User: The target is a DUF4157 domain-containing protein from a Bacteroidales bacterium: MPCGKKRIYFEGVRVFVWNFGMFKKGAAMAVPRIGIFVGKNGISDQDLLKHEFGHILQYKKWGARKFWFKIAFVSVKSFRKEKKSASFRHYNTWTEWSANRLAYNYFNKPNDWNFRDYPILPKSFGKMSVPKFEKCPLLFVKKWIDC

The starting antibody Fv is: VH: QVQLQQSGADLVRPGASVKLSCTASGFVDEDDHSHWVKQRPEQGLEWIGRIIPYIGVTKYAPKFQDKATLTADTSSNTAYLQLSSLTSEDTAVYYCGRDAPIDSWGQGTTLTVSS VL: DIVMTQSQKLMSTSVGDRVSITCKASQIINTRLAWYQQKPGQSPKPLIYLASNRYTGVPDRFTGSGSGTDFTLTINNVQSDDLADYFCLQYYSTRPTFGAGTKLELK

Predicted starting complex, target first:
């Protein structure tokens, strides 16, 4: 009902609050065509919301098939690897920094973008590189590095 | 530099639809925003909307939400503005622009809606 | 949507003068503001981005300043070629909006 209950939106996308498990710890996810899921503290985290919106842009750019079978799979695998390794950075995985790159461009290349925590290139956060076993569009990466 | 070439002037009847085009040449960045801007005679500039061609996502000013449709053909570097249900209020010069903020402008297309 | 107000619709000046054109945003837009020059029958020409950065080829006599909500385009040593309409544009939001414009004319 529109009266008496407020729905939360970010850039026209519904935001759902899941304040349990890993979402309580700051995790988030985007489910294209449904919304963005965050914990209570994520509602006001503009950088996190822009990142998750970037995954929705990935869905629009590469389509549902590539998103669910390649991008989402790689992103979940990358997230699990970060939980197991102190030296691995999830956002250095091509699916994660490309989401940031799409969002960065969508939001008019903000001059206050947090490149350290939300890299838009594989080298923006130390020496991490795209793992060889992941499908990274080499032309896409090369074009963005040269920028 | 990006150069923008717009389609020629058009004269149409009320109630019709029209599709204006804007072709980019030179150093075209596929991440660039493609904007459309309206200017009625002796009036200011009104932002209509923009499309990010390689993603296909659009954004419109509320005034133009039901009037304008933006599309793009990335193979020809051409952006399109379709205006529907034309009225005399749609008589204007229409500009295309690239990037955010707009740093390259087309020459303008004059649209006249006359009975 | 963010409303951009240029309170001066018309300014009269003389060659050699200094003029200041103002633009006010209805909310904070940091420095995400651009200025454009438009002469009759021509497309707008970009002058300034990020409130104060001149595009290549724009003369040094054009100076942009301000942040937050209040912005100013200053033209030092006005030339006859500077007589035009001037528009501000905010691009802080994903729906950019123009000011109504300020016409600069010769006394």

Where do they meet?

Expert: All structures and outcomes here are computed predictions, judged at the interface rather than measured. Numbering runs sequentially along each chain.

The heavy chain lies against the target's helical residues K60, K61, R101, N105 and Y106. The light chain covers target Y106, F107 and the following loop, including P110 and N111. Both reach target N108 and E11.

User: What does heavy-chain R50V do?

Expert: It ranks far lower than the start. The arginine only grazes target Y106, yet with valine the model cannot place the antibody reliably. That light contact doesn't explain so large a loss.

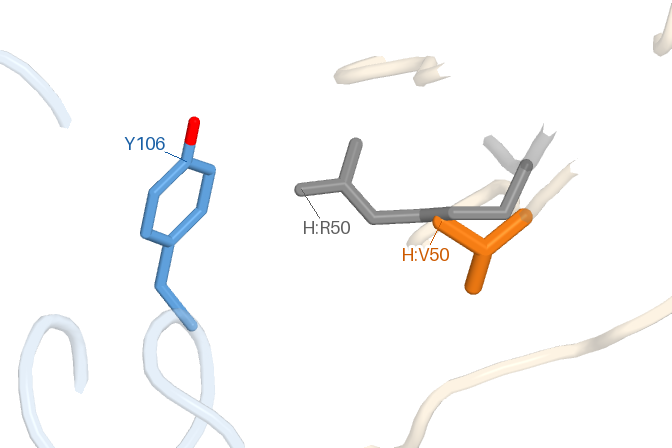
Heavy-chain R50V beside target Y106, with the old side chain gray, the new one orange and the target blue. Each close-up shows one of several predicted models, with close polar atoms joined by dashes; some don't hold up in repeat predictions, and the text doesn't count them.

User: How about heavy-chain I55Y with V57Q?

Expert: Predicted binding is greatly reduced. In CDR-H2, I55 rests against target K61, and V57 against target K60 and Y106. The variant has no dependable docking, so compact hydrophobic groups may suit these lysine stems and the ring better.

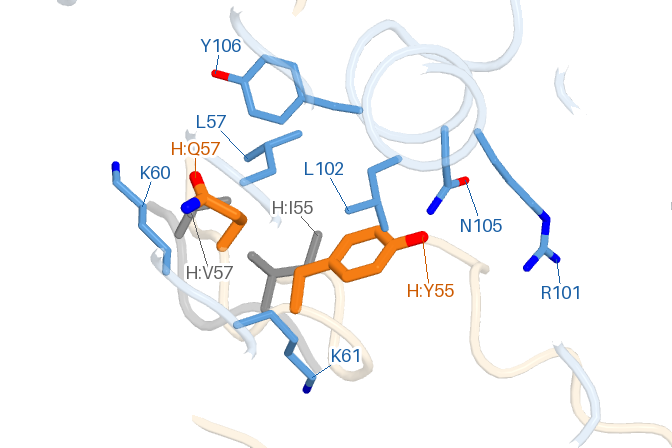
Heavy-chain I55Y and V57Q near target K60, K61 and Y106.

User: And heavy-chain I55S with light-chain L50F?

Expert: The pair is predicted to be strongly deleterious. It replaces the side chains touching target K61 and N111, respectively, and no convincing complex forms. Either mutation could be responsible.

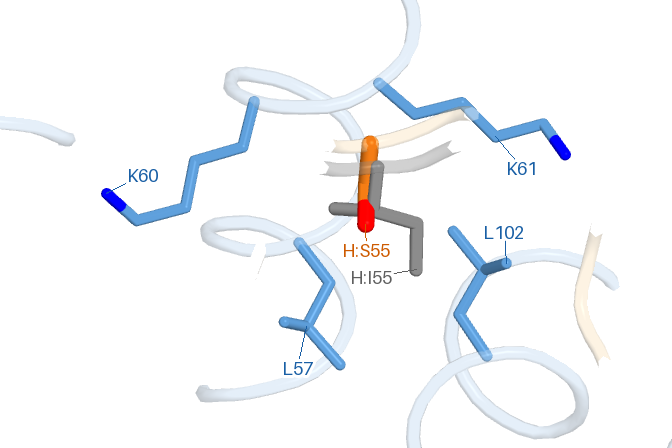
Heavy-chain I55S near target L57, K60 and K61.

User: What about heavy-chain E30D with light-chain N53T?

Expert: This ranks higher and becomes the best design so far. Heavy-chain E30 has no stable partner, whereas the shorter aspartate forms a salt bridge with target K135. Light-chain position 53 makes no lasting contact either way. The bridge is a plausible cause, though the trial doesn't isolate it.

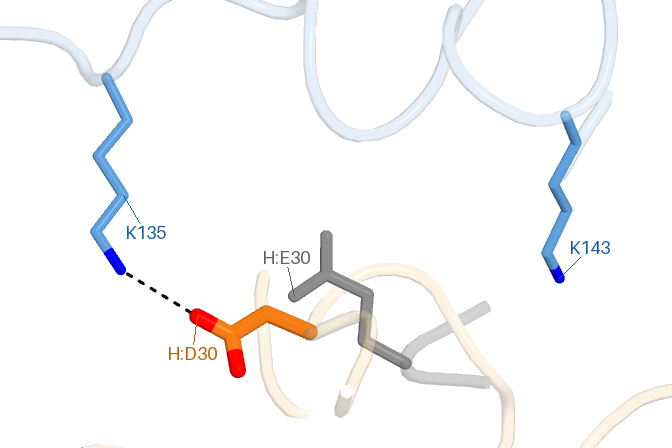
Heavy-chain E30D near target K135 and K143.

User: On that design, what do heavy-chain I52V and Y54D with light-chain Y91T do?

Expert: They make a much poorer predicted binder. Shortening heavy-chain I52 loses its packing against target Y106. Heavy-chain D54 pairs with the charge of target K61, but gives up the tyrosine's contacts, including target L102 and E134. Light-chain T91 keeps the backbone hydrogen bond to target N108. No single mutation can take the blame.

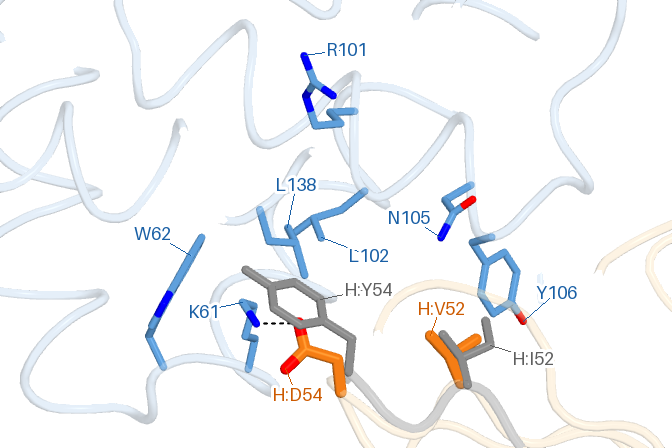
Heavy-chain Y54D and I52V near target K61, L102 and Y106.

User: What happens with heavy-chain A100G?

Expert: Predicted binding is reduced. The alanine's methyl group sits against target N108, and glycine loses that contact. Light-chain packing with target P110 and N111 also goes, and new heavy-chain contacts elsewhere apparently don't compensate.

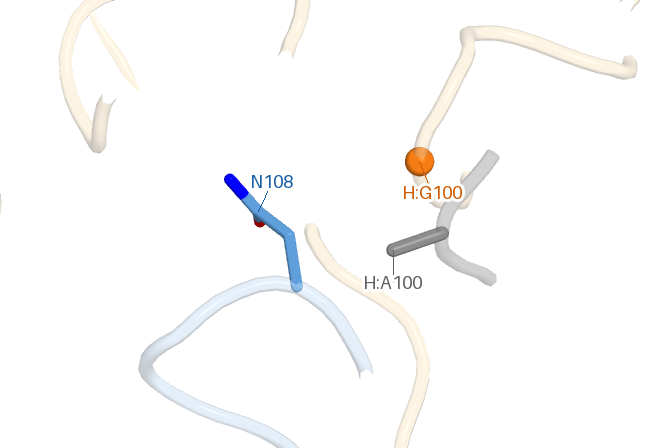
Heavy-chain A100G beside target N108.

User: And heavy-chain D31L with R50V?

Expert: By the model, this is far less likely to bind, and its placement is uncertain. Heavy-chain D31 forms a salt bridge with target R101, which leucine cannot make, and contacts target N105 and F140. However, R50V is damaging alone, so the cost of D31L is unknown.

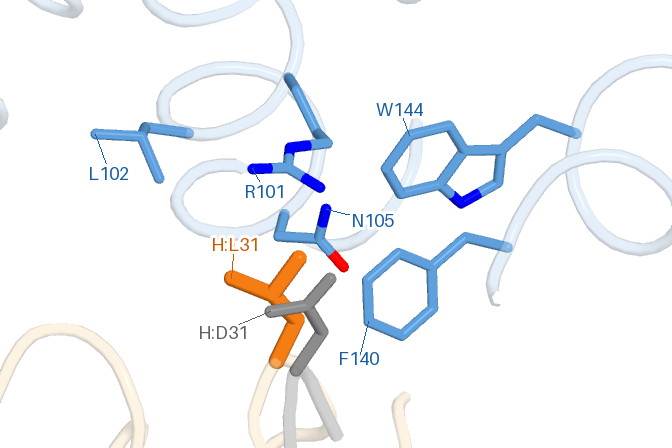
Heavy-chain D31L near target R101, N105 and F140.

User: What about heavy-chain Y54V with light-chain Y91G and Y92V?

Expert: It ranks far lower, with no settled binding arrangement. Beforehand, heavy-chain Y54 contacts target K61, L102 and E134, while light-chain Y91 bonds through its backbone to target N108, which light-chain Y92 brushes. Removing these rings together may leave the loops poorly supported.

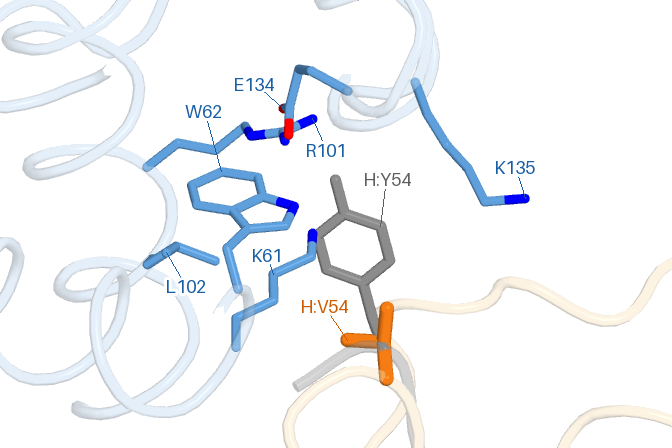
Heavy-chain Y54V near target K61, L102 and E134.

User: How do heavy-chain I52K and V57L with light-chain R32K fare?

Expert: Predicted binding falls sharply. Both original heavy-chain residues lean on target Y106, while light-chain R32 touches target P110 and forms a salt bridge with D112. Putting a charge into the hydrophobic contact may be costly, but there is no trustworthy complex to check.

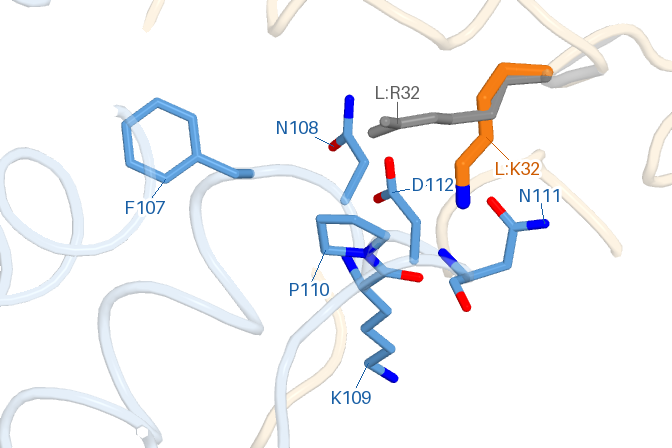
Light-chain R32K, laid onto the earlier design's pose, near target P110 and D112.

User: What does heavy-chain Y54Q do alone?

Expert: It is predicted to be roughly neutral and isn't carried forward. Glutamine only skims target K61, losing the tyrosine's packing and hydrogen bonds, while light-chain R32 gains contacts with target N108. The ring therefore seems dispensable.

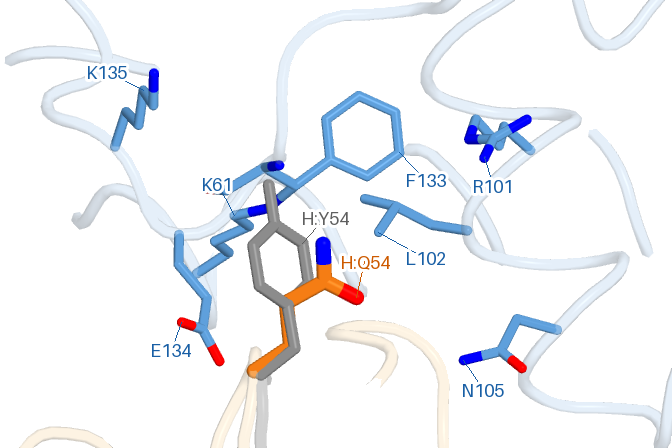
Heavy-chain Y54Q near target K61, L102 and E134.

User: And heavy-chain D29L, D32N and K59P?

Expert: Together they are predicted to be highly deleterious, leaving no reliable docking. The aspartates have only glancing contacts, D29 with target L139 and F140, and D32 with target K109. Heavy-chain K59 forms a salt bridge with target E11. Proline removes that charge and might distort the backbone, though its share is unclear.

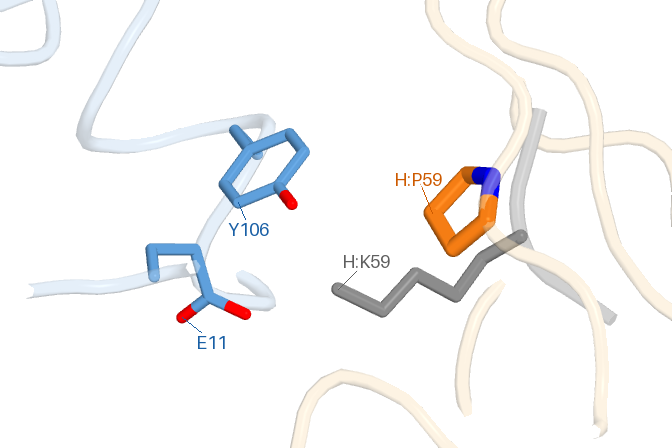
Heavy-chain K59P near target E11 and Y106.

User: What about light-chain R32Q?

Expert: Predicted binding is improved, making this the best design so far. The arginine's contacts with target P110 and D112 give way to a hydrogen bond from glutamine to the backbone of target N108. Light-chain T31 also gains one with target N111. A shorter, neutral amide may fit this loop better, even at the price of a salt bridge.

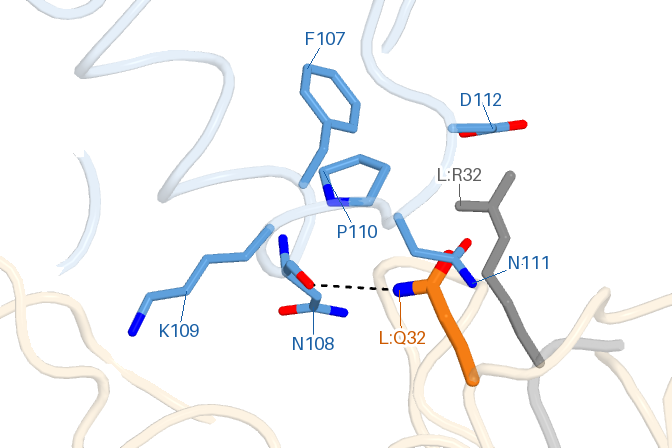
Light-chain R32Q near target N108, P110, N111 and D112.

User: From there, what do heavy-chain V57F and A100T do?

Expert: They rank much lower. Phenylalanine keeps the valine's contact with target K60 but loses Y106, while threonine still meets target N108. Light-chain T94 also loses its hydrogen bond to target E11 and its packing with Y106. The added bulk may shift the interface.

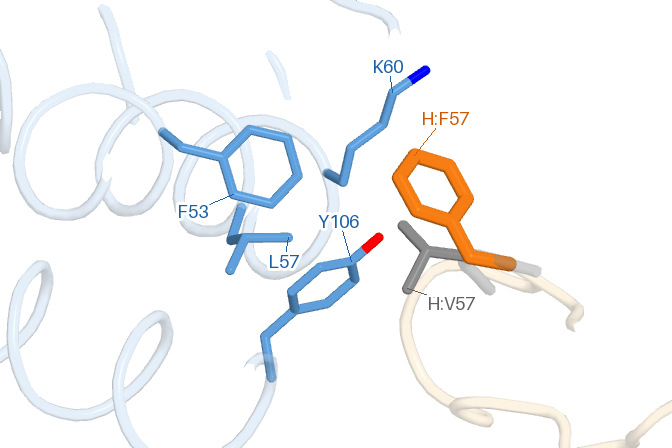
Heavy-chain V57F near target K60 and Y106.

User: How about heavy-chain D29S and Y54D with light-chain Y91F?

Expert: This is a better predicted binder and becomes the best design so far. In the preceding design, heavy-chain Y54 hardly reaches target K61, whereas aspartate packs against it and forms a salt bridge. Heavy-chain I55 gains contact with target L57. Light-chain F91 retains the backbone bond to target N108, and heavy-chain position 29 has no steady partner before or after.

The charge pairing may help, but it also appears in the much poorer variant with heavy-chain I52V and light-chain Y91T, so context seems to matter.

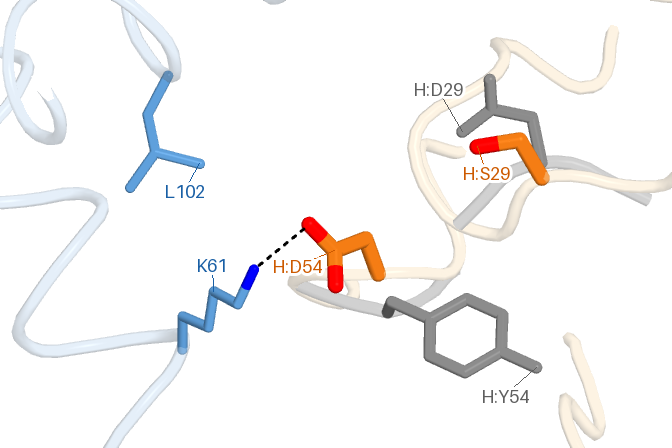
Heavy-chain Y54D and D29S, with target K61 and L102.

User: And heavy-chain H33N with light-chain Y55H?

Expert: By the model, the pair is less likely to bind. Asparagine preserves heavy-chain H33's hydrogen bond to the backbone of target N105 but loses the ring's packing. Light-chain position 55 has no stable contact either way. Despite heavy-chain gains elsewhere, light-chain contacts with target P110 and D112 disappear, which may contribute.

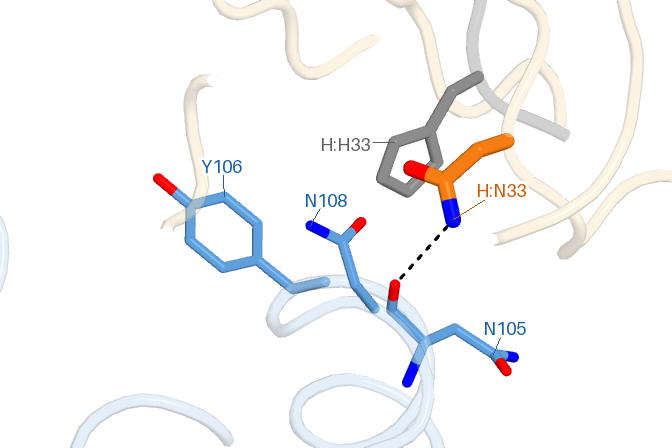
Heavy-chain H33N near target N105, Y106 and N108.

User: What about heavy-chain K59N with light-chain T94R?

Expert: It ranks lower. The salt bridge to target E11 passes from heavy-chain K59 to light-chain R94, and heavy-chain N59 just grazes target Y106. The threonine's hydrogen bond to target E11 and packing with E11, Y106 and F107 are lost, suggesting that charge alone doesn't replace that fit.

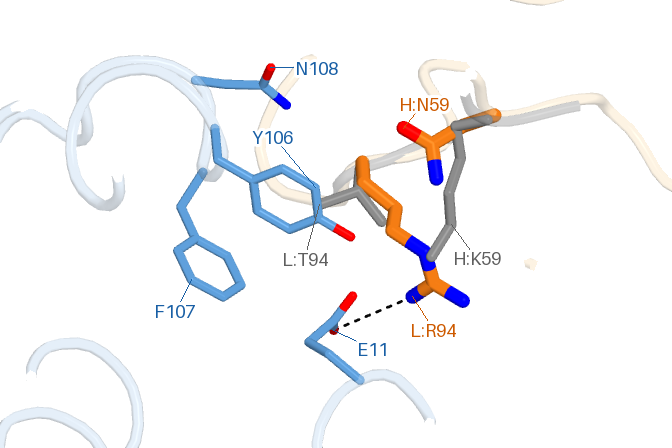
Light-chain T94R and heavy-chain K59N near target E11, Y106 and F107.

User: What does heavy-chain A100L do?

Expert: It is predicted to be deleterious. Leucine still touches target N108, but heavy-chain D99 loses its salt bridge with target K109, and light-chain contacts with target N111 and D112 are lost. Since glycine also ranks lower, alanine's size appears to suit this spot.

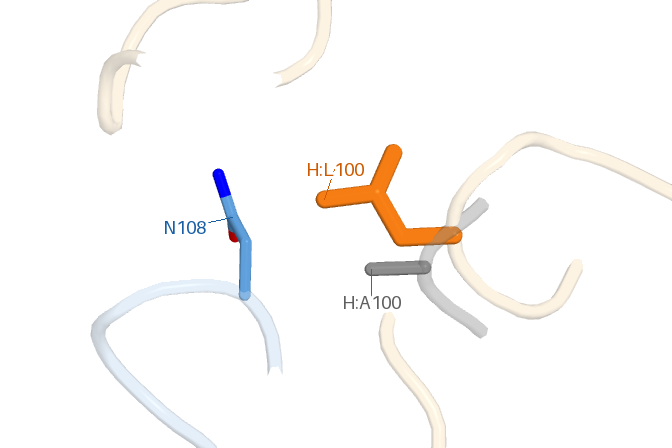
Heavy-chain A100L beside target N108.

User: Which design is best overall?

Expert: It carries heavy-chain D29S, E30D and Y54D with light-chain R32Q, N53T and Y91F. It ranks far higher than the start, with moderate confidence in its predicted interface: VH: QVQLQQSGADLVRPGASVKLSCTASGFVSDDDHSHWVKQRPEQGLEWIGRIIPDIGVTKYAPKFQDKATLTADTSSNTAYLQLSSLTSEDTAVYYCGRDAPIDSWGQGTTLTVSS VL: DIVMTQSQKLMSTSVGDRVSITCKASQIINTQLAWYQQKPGQSPKPLIYLASTRYTGVPDRFTGSGSGTDFTLTINNVQSDDLADYFCLQFYSTRPTFGAGTKLELK

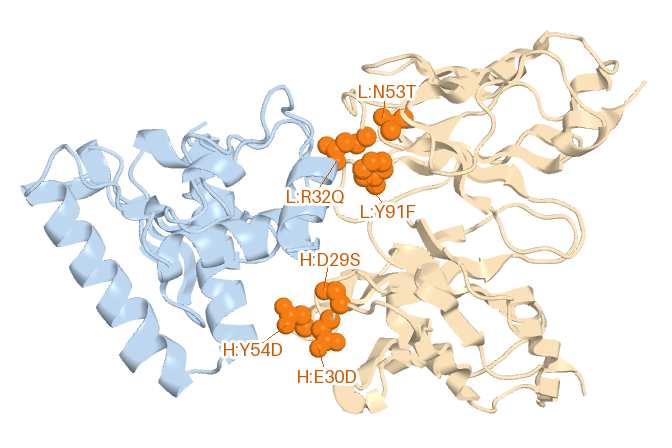
The final complex, with the target pale blue, the binder pale orange and side chains that differ from the start as orange spheres.

User: What does this target want from a binder?

Expert: The predictions favor aliphatic side chains at heavy-chain I52, I55 and V57 against target L57, K60, K61 and Y106, with heavy-chain H33 on target N105 and a small heavy-chain A100 at target N108. Complementary charges surround these: heavy-chain D54, K59 and D99 meet target K61, E11 and K109, respectively. Heavy-chain D30 stays, although its bridge to target K135 is absent from the final model.

Along the target's N108 loop, they favor glutamine over arginine at light-chain 32, and retain backbone hydrogen bonds from light-chain F91 and S93. Small, polar light-chain T94 links target E11, Y106 and F107.

They disfavor valine at heavy-chain 50 and shrinking or enlarging heavy-chain A100. With less certainty, because those mutations come in combinations, they also argue against aromatic or polar replacements in the aliphatic patch and against removing heavy-chain K59.